The target is peptidyl-tRNA hydrolase from Oppiella nova, an enzyme that frees tRNA from unfinished peptides. The site consists of a helix and a nearby loop at the end of the chain, and the starting design is a helical minibinder of 83 residues.

Target sequence: MTKNLVQYIVVRGDLKWPTGALIGNACHASVAAIVKHMSTDPETQEYVSQLDSMTKVVLKADSADILQDVCHRLDQNSVKYYLWREQPEDIITCVATTPKPRDLLKPLLSHLKLFK

Starting binder sequence: SPGLSLEEQERALAAARDETMRRVNALARQARELREEMKAGNASPEVQARYAGVMRALAPLQRQLERINDAEDEVEEEMARQQ

In silico complex, binder last:
């Protein structure tokens, strides 16, 4: 009860794509981050063990360069993630963190707005 | 500014966000390019100094975006209360 495990997903907001395509890409990154780290990350294991409470926060990045900066900040803070590159366009579209305490992730990402 | 209507404050914050975000985008691009240059073996002291300068400039802009986000949230909350 003391851990608020949250998966943050940062989605490109500068692509003129249909909403469903952006949602699908966010789902891609979310699943990939979980599956890639499931076997070795206890917080990921805990997060998925509680299917009723897999909280996510979805933020907007206004460019590919901002999305890359997010990846760099996550790397510098030892937060694992999955950067989704969509085909056939061959562009990065979103990044999903592994689940972490909100207090750890929020300060890294609070310069970005919620995707509305 | 306390003299503006809530709608005017919202527009001013949006403009500040756009300006700040343009600067953040430019610095984020420069930072990425410099990281790629250093990864390719061109990590001279000059390149390293430029990278450090870009990162120093980026940090306060990101904090400014946080403040703009907080201010926008306050305006939106007040607008909701006035309905």

On the target, the helix presents Asp65, Ile66, Gln68, Asp69, His72 and Arg73, while the loop runs from Ser110 to Lys116. All structures and outcomes are computed rather than measured, with each effect taken from a comparison of predicted interfaces. Each variant is made from the current lead, initially the starting design, and replaces it only if predicted to bind better.

## Variant 1: R35Q/E76P

With R35Q/E76P, the modelled complex seems far more loosely bound. In the current lead, binder Arg35 rests against target His72, and binder Glu76 forms a salt bridge with target Lys116. The variant cannot be placed reliably on the target. Both charges are removed, and proline may also disturb the binder's second helix, so either mutation could be responsible.

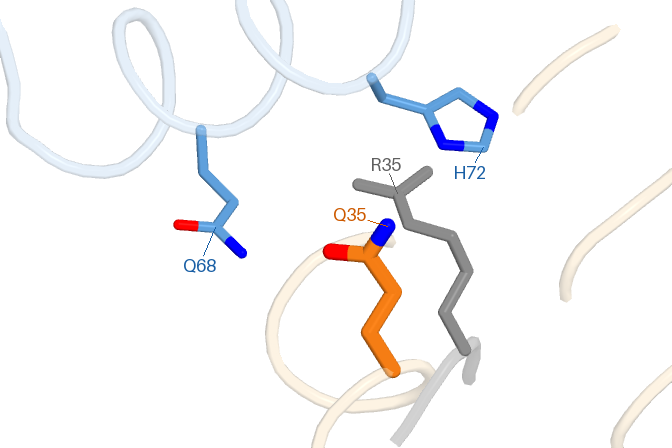
R35Q is shown near Gln68 and His72, with the old side chain gray, the new one orange and these target residues blue. Dashes in these pictures mark polar contacts in a single prediction; the text goes by what most predictions agree on, which may be fewer bonds.

## Variant 2: R32E/R35A

The prediction for R32E/R35A is severely impaired binding. Binder Arg32 originally pairs with target Asp65 and touches Gln68, while binder Arg35 meets target His72. No dependable binding mode emerges for the variant. Glutamate would plausibly repel Asp65 and alanine is probably too short to reach His72, but the effects are not separated.

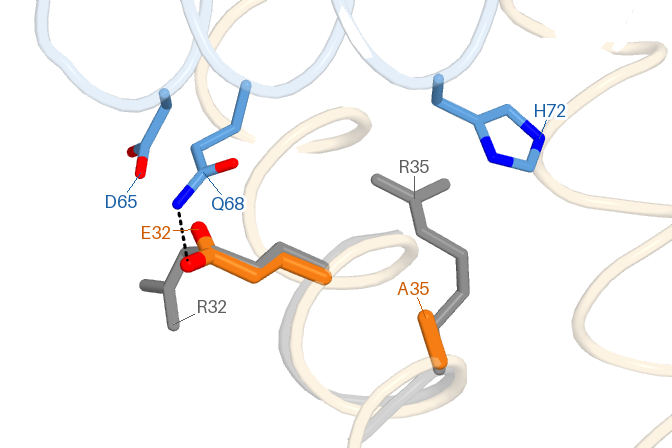
R32E/R35A is shown with target Asp65, Gln68 and His72.

## Variant 3: R35Y

Once R35Y is made, binding is expected to fall sharply relative to the current lead. The variant's position on the target is uncertain, so no new contact can be assigned. This single mutation suggests that a rigid, neutral ring cannot replace the binder's flexible, positive Arg35 beside target His72.

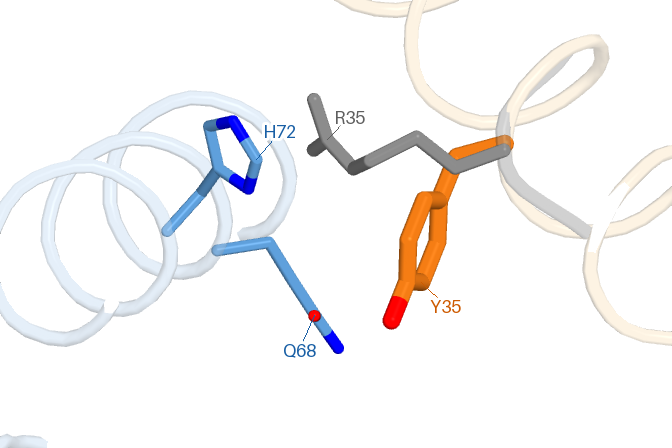
R35Y is overlaid on the earlier design's pose, beside target Gln68 and His72.

## Variant 4: R29Q/Q62N

Compared with the current lead, the binder carrying R29Q/Q62N shows a large loss of predicted affinity. Beforehand, binder Arg29 lies against target Asp65, and binder Gln62 hydrogen-bonds to target Asp69 and Arg73 while touching His111. Asparagine keeps the amide but is one carbon shorter, which may put those partners out of reach. The variant has no trustworthy docked structure, and R29Q may also contribute.

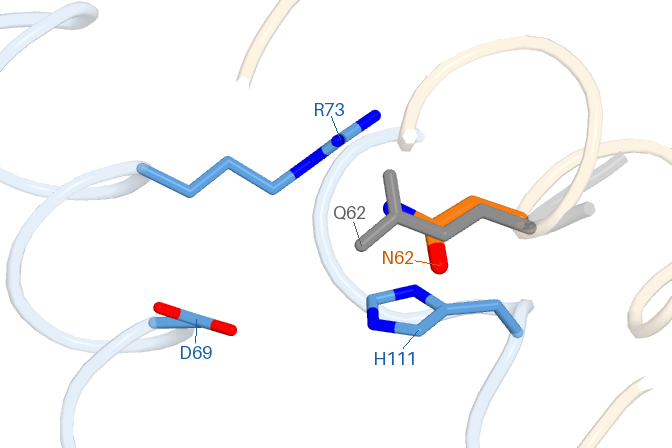
Q62N is shown with target Asp69, Arg73 and His111.

## Variant 5: R29K

Modelling R29K suggests essentially unchanged binding. Binder Lys29 lies against target Asp65 as the arginine does, so either long, positive side chain appears acceptable beside this acidic residue. The mutation is not carried forward.

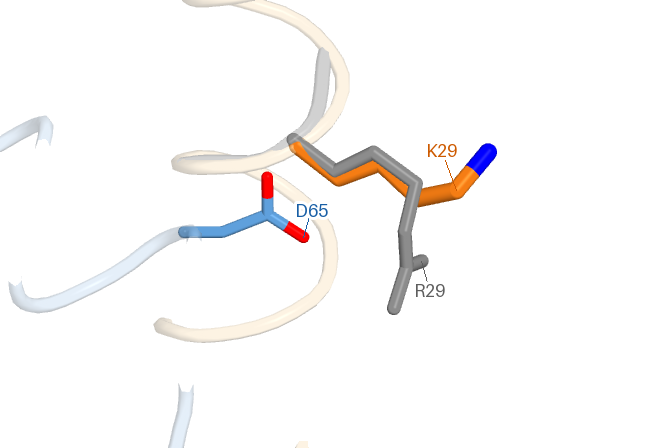
R29K is shown beside target Asp65.

## Variant 6: R35E

If R35E is introduced, the predicted result is a major impairment of binding. Binder Glu35 makes a hydrogen bond to target His72 in place of the arginine's packing contact, which does not by itself explain the loss. Together with the earlier replacements here, the result suggests that arginine's reach or positive charge matters more than simply contacting His72.

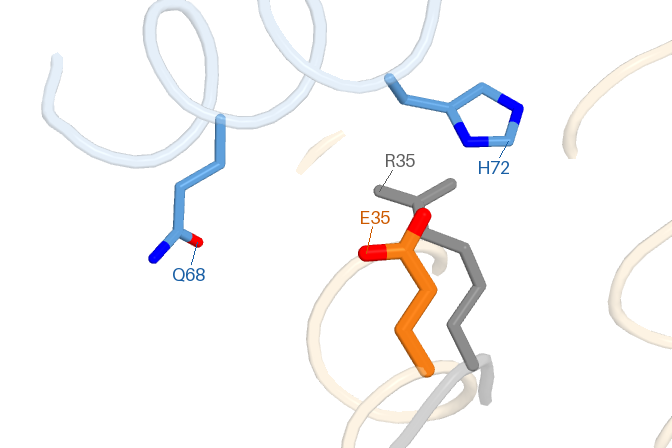
R35E is shown with target Gln68 and His72.

## Variant 7: A28R

With A28R, the predicted complex appears much less tightly bound. The binder's small Ala28 sits against target Asp65, whereas the arginine variant finds no well-defined position. Although the nearby target aspartates offer opposite charge, arginine is probably too large to fit this close to the target helix.

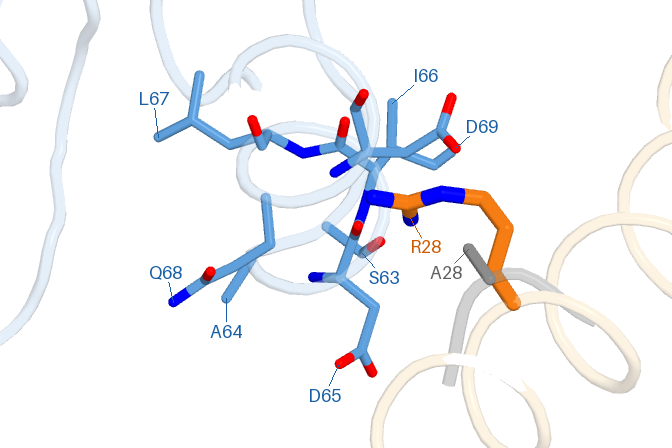
A28R is overlaid on the earlier design's pose, with target residues Ser63 through Asp69.

## Variant 8: N69H

For N69H, the computed outcome is greatly weakened binding. Binder Asn69 hydrogen-bonds to the backbone of target Ser110 and His111, and with histidine the arrangement of the complex becomes uncertain. Backbone hydrogen bonds demand particular distances and angles, which the bulkier ring may be unable to meet.

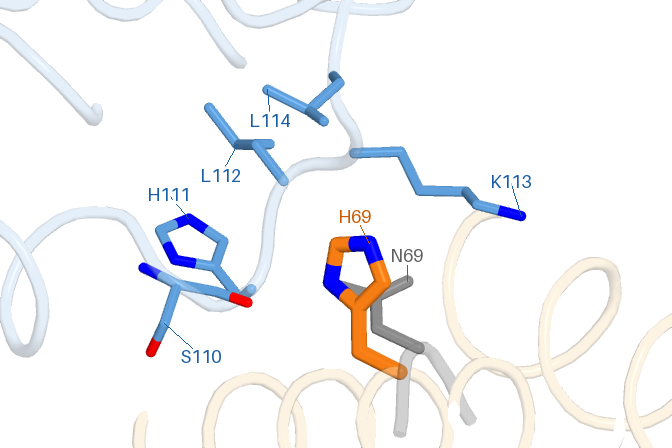
N69H is shown with target residues Ser110 through Leu114.

## Variant 9: A28L/E33L

With A28L/E33L in place, binding is expected to increase. Binder Leu28 keeps alanine's contact with target Asp65 and extends to Ile66 and Asp69, while binder position 33 has no consistent contact before or after. Elsewhere, binder Arg32 gains packing against Asp65, binder Val24 and Asn25 leave Ile66, and Asn25 loses its hydrogen bond to target Ser63.

Leu28 filling space along the target helix is the likelier explanation, although neither mutation is tested alone. Both are carried forward in the current lead.

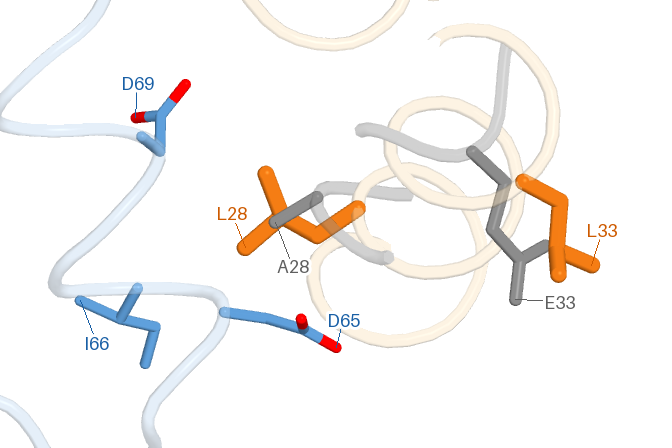
A28L/E33L is shown with target Asp65, Ile66 and Asp69.

## Variant 10: A59E/Q62Y

Relative to the current lead, the binder carrying A59E/Q62Y shows a gain in predicted affinity. On the binder's second helix, Ala59 has no stable partner, whereas Glu59 forms a salt bridge with target Arg73. Binder Tyr62 retains glutamine's hydrogen bond to target Asp69 and its contact with His111, but lies against Arg73 instead of hydrogen-bonding to it.

The mutations may be complementary, with the acid meeting the charge of Arg73 and the ring supporting its side chain. This variant becomes the current lead.

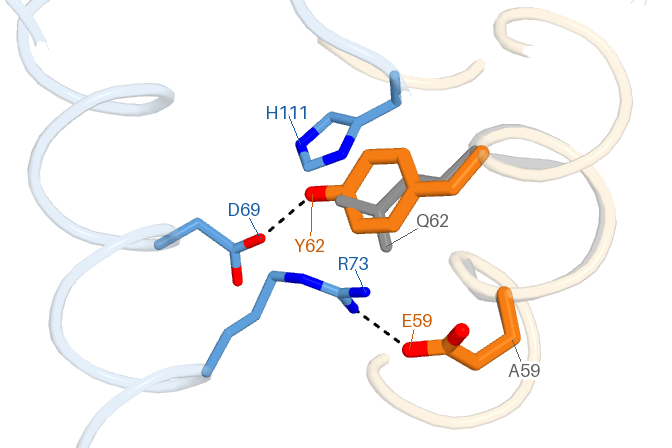
A59E/Q62Y is shown with target Asp69, Arg73 and His111.

## Variant 11: L28E/N69Q

Modelling L28E/N69Q points to far poorer binding. The variant's placement is too uncertain to assign contacts. Glutamate would put negative charge where binder Leu28 meets target Asp65, Ile66 and Asp69, and glutamine may be too long to preserve the bonds from binder Asn69 to the target loop backbone. Either could account for the result.

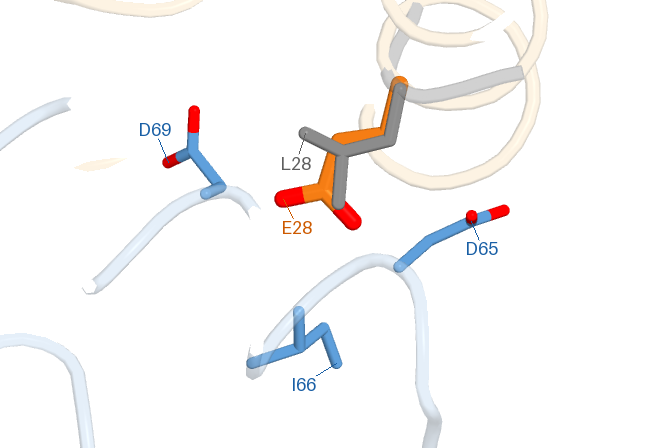
L28E is overlaid on the earlier design's pose, with target Asp65, Ile66 and Asp69.

## Variant 12: R22K/E59A

If R22K/E59A is introduced, binding is predicted to weaken. Returning binder position 59 to alanine removes the salt bridge with target Arg73, while binder position 22 makes no lasting contact as either residue. Binder Glu66 gains a contact with target His111, apparently without compensating. The lost salt bridge is the more plausible cause, though R22K cannot be excluded.

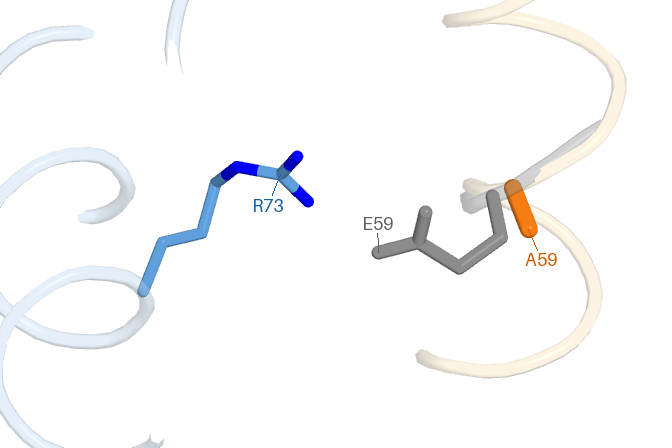
E59A is shown beside target Arg73.

## Variant 13: Y62Q/R63L

With Y62Q/R63L, the computed complex seems more loosely bound. Binder Gln62 still meets target Asp69 and His111, and trades the ring's packing against Arg73 for a hydrogen bond. Binder Leu63 removes a positive charge near Arg73 but makes no persistent contact itself.

These changes look harmless locally, yet binder Glu59 loses its salt bridge with Arg73 and binder Glu66 its hydrogen bond to target Ser110. Tyr62 may help organize these neighboring contacts, although its role is not isolated.

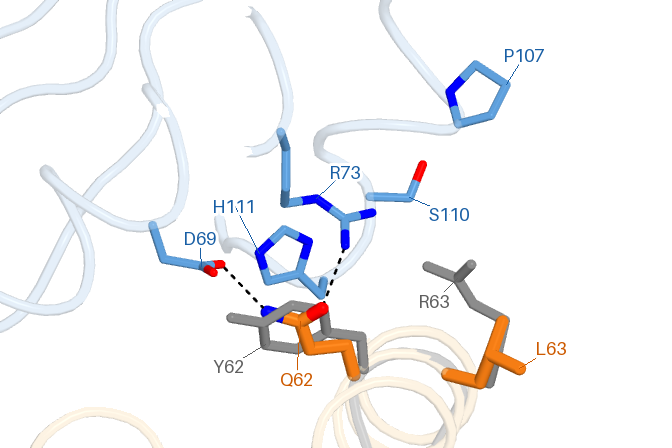
Y62Q/R63L is shown with target Asp69, Arg73, Pro107, Ser110 and His111.

## Variant 14: E59Q/L65V

The prediction for E59Q/L65V is strongly impaired binding. The binder's neutral Gln59 only grazes target Arg73, where glutamate forms a salt bridge. Binder Val65 still touches target His111, and binder Glu66 gains contact with that histidine while losing its hydrogen bond to target Ser110. The lost charge may combine with valine's shorter reach and lower helix propensity, but their shares are unknown.

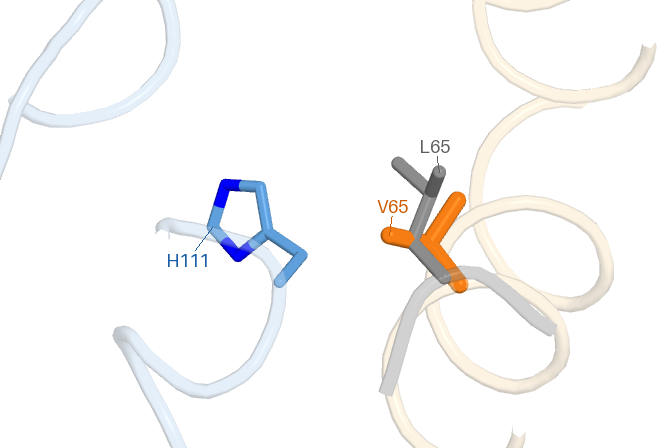
L65V is shown beside target His111.

## Variant 15: E59P/N69S

Once E59P/N69S is made, binding is expected to drop far below that of the current lead. Neither new binder residue holds a contact, so the salt bridge to target Arg73 and the bonds to the backbone of Ser110 and His111 disappear. Serine is probably too short to reach the loop, and proline may additionally distort the binder's second helix.

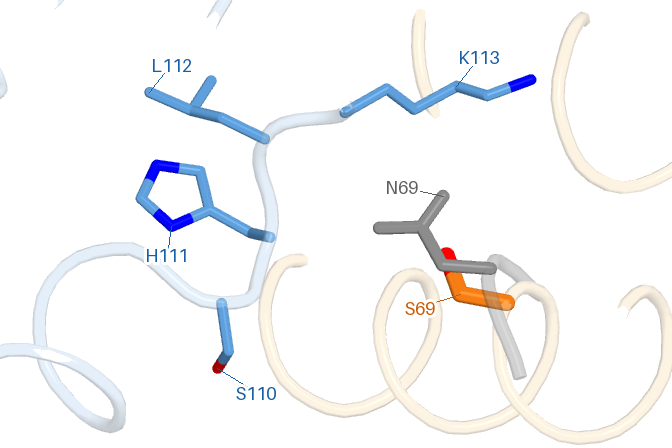
N69S is shown with target Ser110, His111, Leu112 and Lys113.

## Variant 16: Y51W

Compared with the current lead, the binder carrying Y51W gains predicted affinity. Binder Tyr51, which hydrogen-bonds to target His72 in the starting design, makes only marginal contact by this stage. Trp51 packs against that histidine, and binder Arg35 gains a contact with target Gln68. The broader indole ring probably covers His72 more effectively, and the mutation is carried forward.

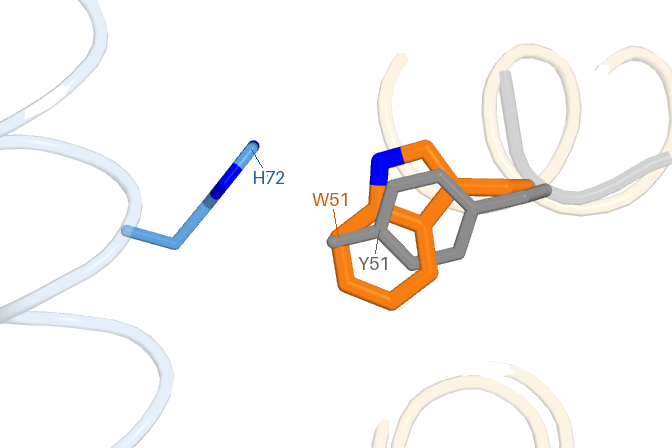
Y51W is shown beside target His72.

## Variant 17: L58E

Modelling L58E suggests poorer binding. Binder Leu58 only brushes target Asp69, but Glu58 brings a negative charge close to that aspartate. Repulsion is the likely cause, indicating that even a marginal position can be sensitive to charge. The mutation is not kept.

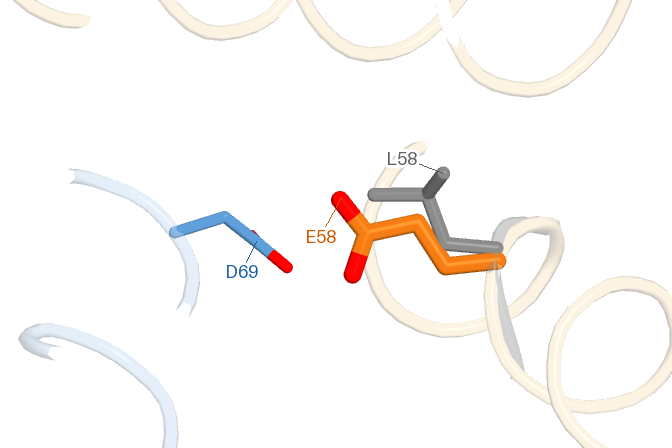
L58E is shown beside target Asp69.

## Final design and target preferences

The best design is variant 16, which carries A28L/E33L/Y51W/A59E/Q62Y. It is predicted to bind far better than the starting design, and its interface is modelled with confidence.

Final binder sequence: SPGLSLEEQERALAAARDETMRRVNALLRQARLLREEMKAGNASPEVQARWAGVMRALEPLYRQLERINDAEDEVEEEMARQQ

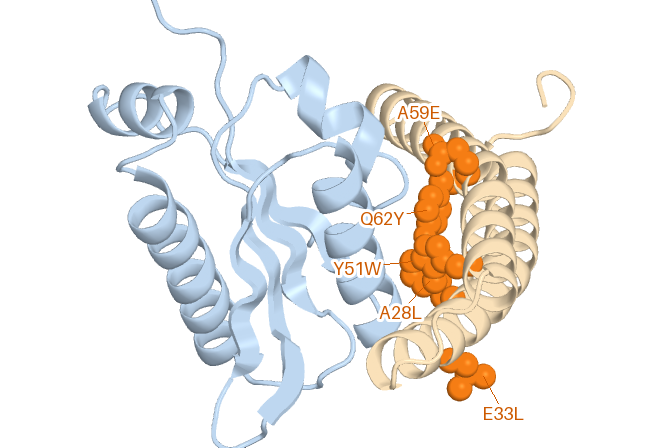
The whole final complex is shown with the target pale blue, the binder pale orange and the side chains that differ from the start as orange spheres.

Along the acidic part of the target helix, the predictions favor a medium-sized hydrophobic side chain with positive residues nearby. Binder Leu28 covers target Asp65, Ile66 and Asp69, binder Arg32 pairs with Asp65, and binder Arg35 meets target Gln68. Further along, they favor aromatic packing and a complementary charge, with binder Trp51 and Met55 against target His72, binder Glu59 paired with target Arg73, and binder Tyr62 spanning target Asp69, Arg73 and His111. Of the gains, only that from Trp51 is isolated by a single mutation.

At the target loop, the predictions favor keeping the short amide of binder Asn69 against the backbone of Ser110 and His111. Around it, binder Leu65 meets His111, and binder Glu66, Glu72 and Glu76 engage target Ser110, Lys113 and Lys116, respectively, although their individual contributions are untested.

On the binder, the predictions argue against replacing Arg35, or placing arginine at position 28, histidine at 69 or an acid at 58. Paired mutations suggest, less directly, avoiding acids at 28 and 32, other replacements of Asn69, loss of Glu59 or Tyr62, and proline within the second helix.